# Shaping a nanobody against the regulatory protein GemA

The target is the bacterial regulatory protein GemA: MDPKINRKLHALASGIAPGEAHEFLKETARERFGAEYRTLSMQQCSELSRHLREVKERLRTGIYQALHGAEGSPISEQQISQAKQYQKLLGWSDHYLWKMINDRYGETSLEAMPKWKAVRLVAYLQKRWHTKHKRTNQESTVS

The starting binder is a 113-residue nanobody: DVQLVESGGGLVQPGGSLRLSCAASESISRINVLAWYRQGPGEQRELVAVIFSDGTALYADSVKGRFTISRDNAKNMVYLLMSNLRPEDTAVYYCNRFNYNPWGQGTQVTVSS

The two are predicted to dock like this:
Amino acid sequence: MDPKINRKLHALASGIAPGEAHEFLKETARERFGAEYRTLSMQQCSELSRHLREVKERLRTGIYQALHGAEGSPISEQQISQAKQYQKLLGWSDHYLWKMINDRYGETSLEAMPKWKAVRLVAYLQKRWHTKHKRTNQESTVS
Amino acid sequence: DVQLVESGGGLVQPGGSLRLSCAASESISRINVLAWYRQGPGEQRELVAVIFSDGTALYADSVKGRFTISRDNAKNMVYLLMSNLRPEDTAVYYCNRFNYNPWGQGTQVTVSS
């Protein structure tokens, strides 16, 4: 395994299981790929990196939900509008947005989302759109 | 396998301060999220504060600005500094790993005039 990739994966795992990052990586590699961690392909390492980020986000979301409860202030119309605007700009179907909301935030719909999760969602969508558009020569003046 | 024992509870007047301690039987350096919970009379146990291994802390809205969670990995201790206490803070306080089933006996905090 490339030493740079190994260091990156350990840094991500340390944010989940500090002091036990290596064992966590070994267990995760066996569970997800049926493989020894050191033998993971470049594609498997990329998927592992994405999975570790999702695990960190679900932990953080779960803590916020426990601190604020399910009855936090509901998502505002402005937040719904912002999320729908970015969905359109990203070219995402309603099904894809729903699946991402369910998988990443544990909510059944955009409208069921508490405000504190919606803040995180809008920030995430904005970052995804901004990253996608950094690769164009010029942002559109029409949008 | 890590046992967490709460202490430092007591009777305190409204507006007063109290520091709760949580002693771990083993090293806490490998535990990412440590937490304080509380359970008031006739209520469900609720999460009050968490502290991550990197020192990041998060708080319930009801205690934000009044409570401070900290951890000392070298001493295997977690602390909850409570200030400007209110009668609504009366509860048994528990220290635990986040989302971990075994609970200690807790420490009673009573805020009464």

The site on GemA combines helices and loops. The helices contribute S14 to I16 and a largely nonpolar stretch comprising L59, R60, G62, I63, A66, L67 and H68. The loops add P18 to E20, P74, E107 to S109, E111 and A112.

Every structure and binding outcome here comes from prediction, and nothing has been measured. Residues are numbered sequentially along each chain, without an antibody numbering scheme. Each round alters the current lead, the best design so far, beginning with the starting nanobody.

## Round 1: R30N+V50I+F52A

R30N+V50I+F52A, when placed in the current lead, shifts predicted binding unfavorably. The binder loses a positive charge in CDR1, while CDR2 gains a little bulk at 50 and loses the ring at 52. Neither the starting nanobody nor this variant can be placed reliably on GemA, so no contact explains the loss.

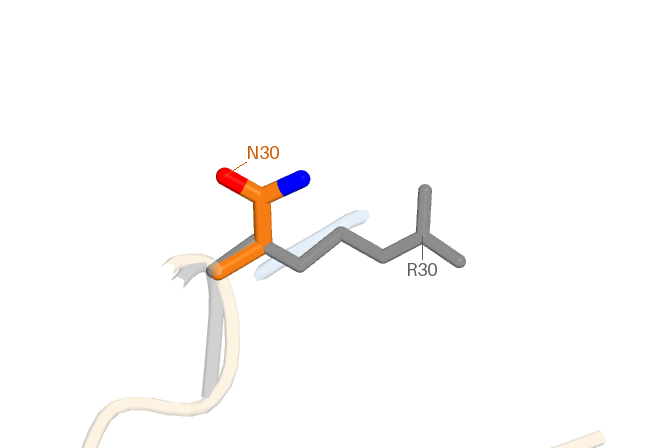
The binder's R30N change, with the old side chain gray and the new one orange; target residues, blue in these close-ups, are too distant to appear here. Throughout, dashed lines are the polar contacts of just the one model drawn; the text goes by what most predictions agree on, which may be fewer bonds.

## Round 2: N32D+V50I

Against GemA, N32D+V50I makes for a worse predicted binder. The amide at 32 in CDR1 becomes a carboxylate of nearly the same shape, and isoleucine again replaces valine at 50. The binding geometry is uncertain before and after, so we cannot say which change is responsible.

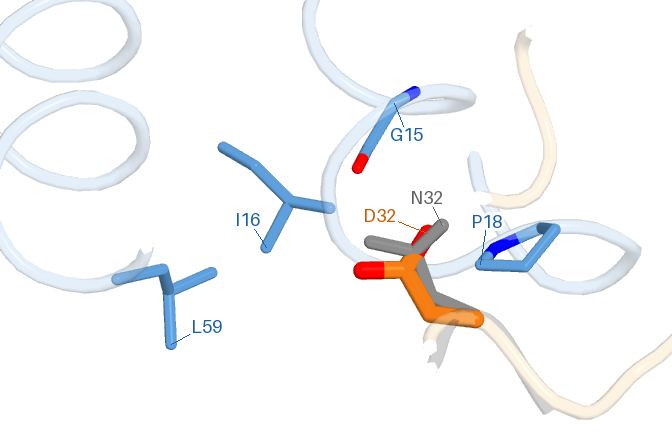
N32D on the binder, with target residues G15, I16, P18 and L59.

## Round 3: S53T+L58V

In silico, the S53T+L58V variant's affinity declines relative to the current lead. Both changes put beta-branched side chains into CDR2, one larger than before and one smaller. No dependable interface emerges to interpret, and the pair is dropped.

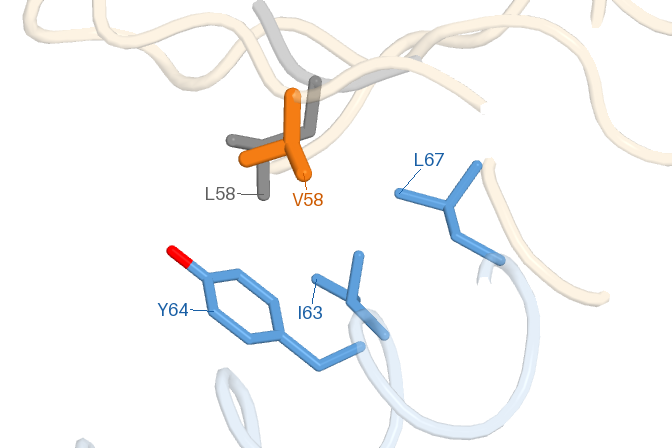
L58V on the binder, with target residues I63, Y64 and L67.

## Round 4: R30G+N32E+V33L

If R30G+N32E+V33L is made, the nanobody is expected to bind GemA less well. CDR1 becomes more negative, gains a flexible glycine and carries a larger aliphatic group at 33. Its position on the target stays unresolved, which leaves the cause open.

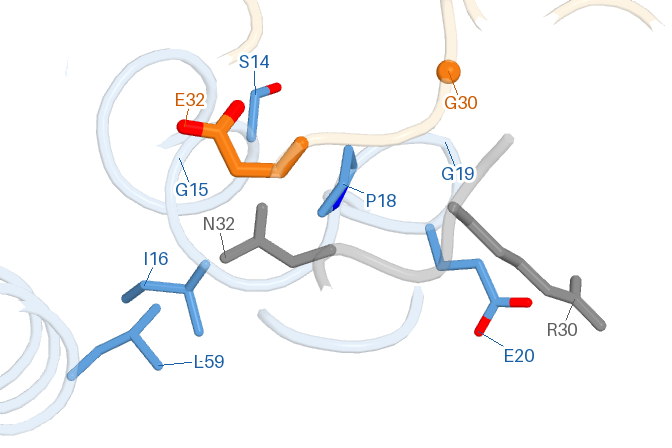
The binder's N32E and R30G, with target residues S14 to I16, P18 to E20 and L59.

## Round 5: S29R+F52N+F98I

All told, the S29R+F52N+F98I variant is predicted to bind more weakly. It adds a positive charge to CDR1 and removes aromatic rings from CDR2 and CDR3. Losing nonpolar surface could matter, but without a credible complex that is only a guess.

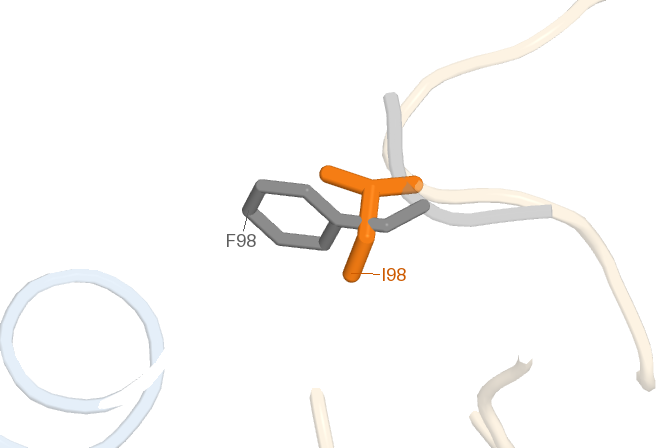
F98I on the binder, with no target residue near enough to draw.

## Round 6: R30D+Y59P+F98S

When R30D+Y59P+F98S is introduced into the current lead, computed binding declines. These are drastic substitutions in the binder: a charge reversal at 30, a backbone-restricting proline at 59 in CDR2, and a small polar group in place of the ring at 98. Again there are no trustworthy contacts to compare.

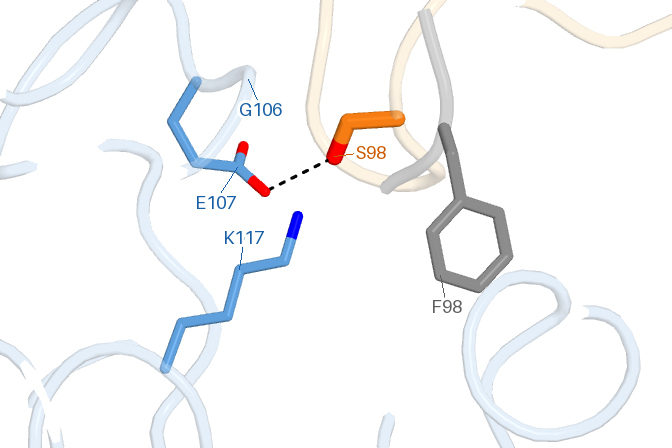
F98S on the binder, with target residues G106, E107 and K117.

## Round 7: N32A+V50M

Placing N32A+V50M in the current lead moves predicted binding in an unfavorable direction. The binder gives up a hydrogen-bonding side chain at 32 and takes on a longer, more flexible one at 50. The complex is too uncertain to show why this hurts.

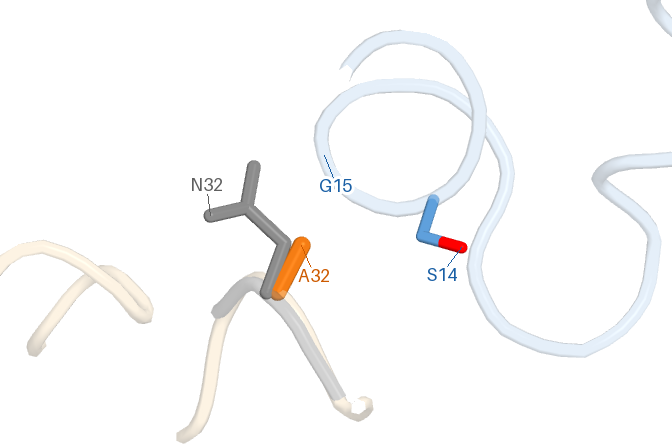
N32A on the binder, with target residues S14 and G15.

## Round 8: V50L+S53R

V50L+S53R makes for a poorer binder of GemA, as modelled. Both CDR2 side chains grow, and arginine brings a positive charge. That could in principle suit the target's glutamates, but no convincing arrangement appears. The starting nanobody remains the current lead.

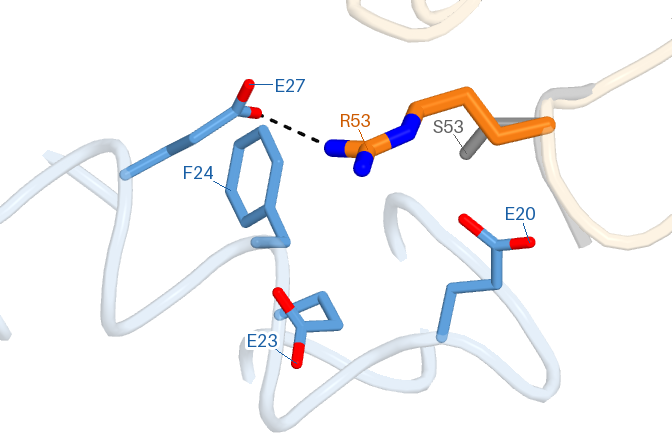
S53R on the binder, with target residues E20, E23, F24 and E27.

## Round 9: F52L+L58V

The computed affinity of the F52L+L58V variant improves over the current lead, and both changes are carried forward. For the first time, the nanobody settles on GemA clearly enough for us to read contacts. In CDR2, V58 rests against the target's Y64 and L67, a sensible nonpolar match, while L52 only grazes the target's I63.

L58V also appears in round 3, where it loses alongside S53T, so valine there does not guarantee a gain. Leucine at binder position 52 may fit more easily than phenylalanine while staying hydrophobic, but neither change is tested alone.

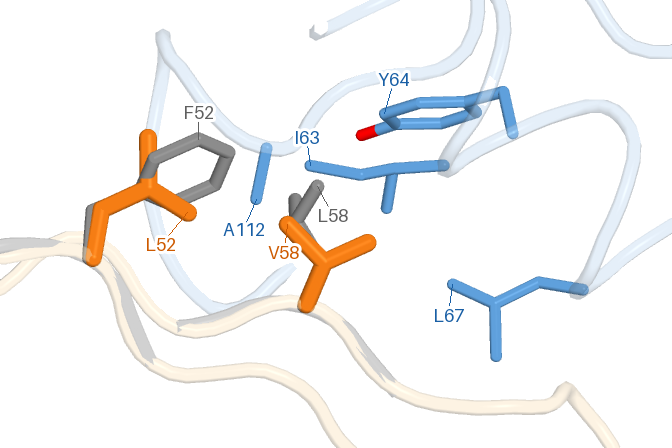
The binder's L58V and F52L, with target residues I63, Y64, L67 and A112.

## Round 10: S53A+A57Y

With S53A+A57Y, the nanobody is expected to bind far worse. In the current lead, S53 lies against the target's P18, and A57 just brushes the target's T108 and A112. The variant has no well-defined position on GemA. A tyrosine may be too large beside that target loop, or the serine hydroxyl may matter, and this pair cannot separate the two.

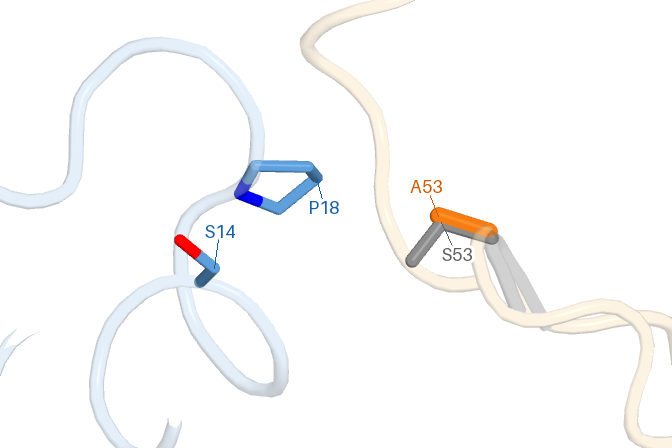
S53A on the binder, with target residues S14 and P18.

## Round 11: Y59T+F98Y

Overall, the Y59T+F98Y variant is predicted to bind much more weakly. Beforehand, the binder's Y59 leans on the target's T108, and its F98 covers G62, I63 and A66 on the target helix. Afterward, no reliable interface remains. Threonine may be too short to replace the ring at 59, though the added hydroxyl at 98 could also contribute in this combination.

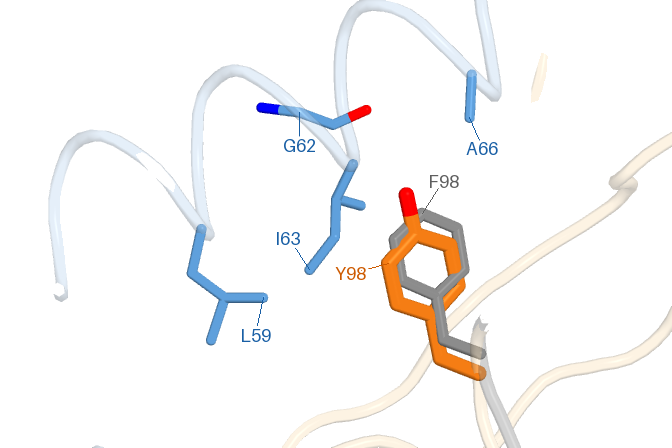
F98Y on the binder, with target residues L59, G62, I63 and A66.

## Round 12: N32F+V33M+Y59V

When N32F+V33M+Y59V enters the current lead, modelled binding falls sharply. The lead's N32 hydrogen-bonds to the backbone of the target's G15 and sits against P18. Its V33 meets the target's L59 and I63, and its Y59 meets T108.

Phenylalanine cannot make that side-chain hydrogen bond, methionine needs more room at 33, and valine shortens the reach at 59. Any of these might explain why the variant no longer docks convincingly.

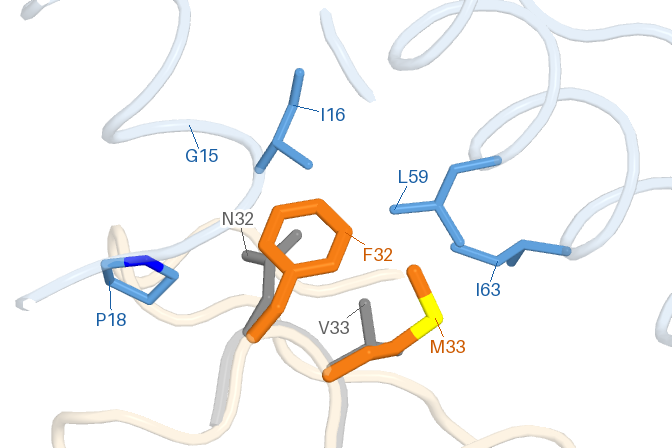
The binder's N32F and V33M, with target residues G15, I16, P18, L59 and I63.

## Round 13: R30M+I31M+V50F

In the current lead, R30M+I31M+V50F shifts predicted binding strongly for the worse. The lead's R30 forms a salt bridge with the target's E20, its I31 lightly touches P18, and its V50 presses against I63. The variant's placement is uncertain. Methionine cannot keep the salt bridge, and a ring at 50 may crowd the target helix, but their separate costs are unknown. The round 9 design stays in front.

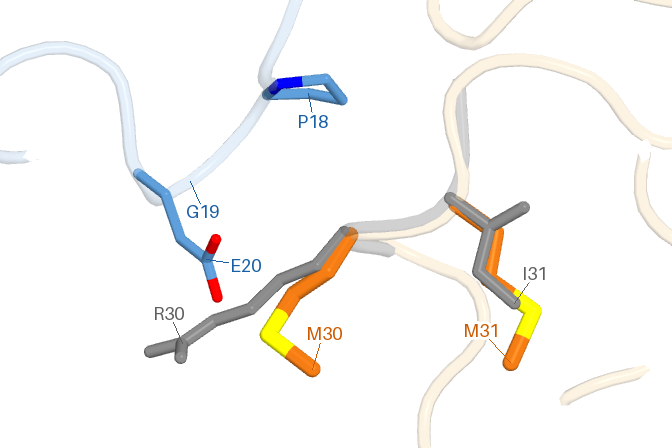
The binder's R30M and I31M, with target residues P18, G19 and E20.

## Round 14: S29A+A57P

Against GemA, S29A+A57P makes for a far worse predicted binder. Both binder residues are peripheral in the current lead, with S29 skimming the target's P18 and A57 skimming T108 and A112. Such light contacts hardly explain why the variant loses a defined binding geometry. Proline may distort the CDR2 backbone next to V58.

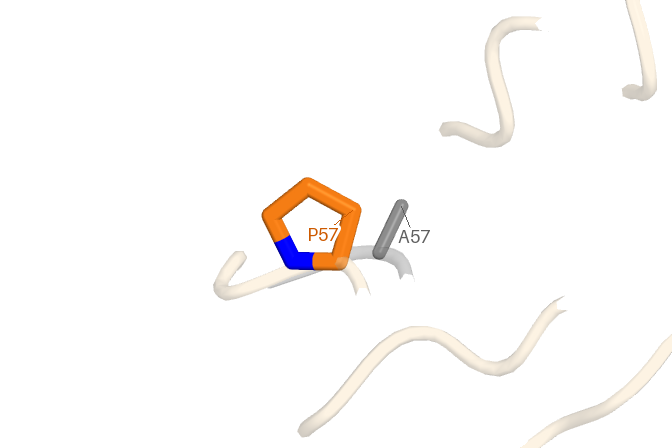
A57P on the binder, with no target residue close enough to show.

## Round 15: R30Y+V58F+F98Y

In silico, the R30Y+V58F+F98Y variant's affinity improves greatly over the current lead, and all three changes are kept. Where the binder's V58 touches the target's Y64 and L67, F58 reaches R60, I63, L67, P74 and A112. The larger ring spans the helix and neighboring loops, which plausibly buries more nonpolar surface.

The binder's Y30 gives up the salt bridge to the target's E20 and lies on G19, where the absence of a side chain leaves backbone accessible to a flat ring. Its Y98 keeps the contact with the target's I63 but loses G62 and A66. The contacts suggest V58F as the main contributor, although no variant isolates it. The result also shows that the salt bridge is dispensable here and that F98Y, part of the loss in round 11, is tolerated in different company.

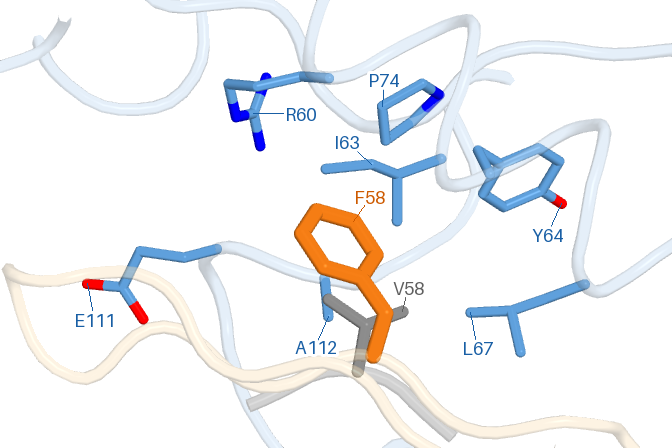
V58F on the binder, with target residues R60, I63, Y64, L67, P74, E111 and A112.

## The resulting design

The best design overall is the one from round 15: DVQLVESGGGLVQPGGSLRLSCAASESISYINVLAWYRQGPGEQRELVAVILSDGTAFYADSVKGRFTISRDNAKNMVYLLMSNLRPEDTAVYYCNRYNYNPWGQGTQVTVSS

It differs from the starting nanobody by R30Y+F52L+L58F+F98Y and is predicted to bind far better, though confidence in its interface is only moderate.

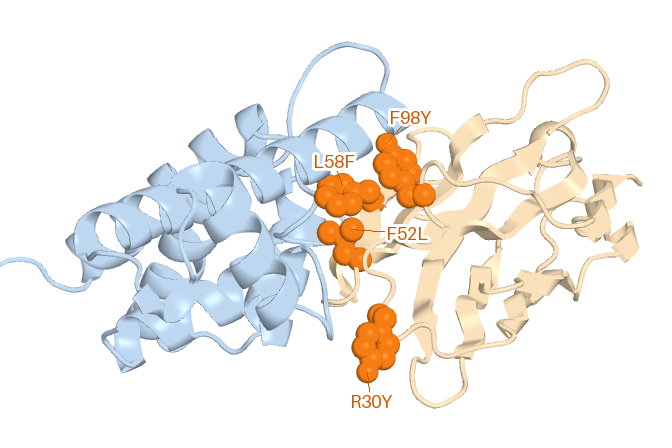
The whole final complex, with GemA pale blue, the binder pale orange and the side chains that differ from the start as orange spheres.

## What GemA wants from a binder

The predictions favor nonpolar coverage of the target helix around I63 and L67. The binder supplies it with an aromatic ring at 58, compact valines at 33 and 50, a ring at 98 and the framework residue L47, which meets the target's A66 and L67. Leucine at binder position 52 is present in both improved designs, though it offers little direct contact.

Along the target's G15 to G19 segment, the favored binder has N32 for a hydrogen bond to the backbone, a small S53 against P18, and Y30 over G19. Polar residues complete the interface: the binder's T56 rests on the target's E111, while framework D61 hydrogen-bonds to the target's H68 and framework K64 forms a salt bridge with E107.

The predictions disfavor every tested variant that enlarges the binder's V33 or V50, replaces its N32, S53 or Y59, or puts tyrosine or proline at 57. Those changes always come with others, so they are reasons for caution, and their individual effects remain unknown.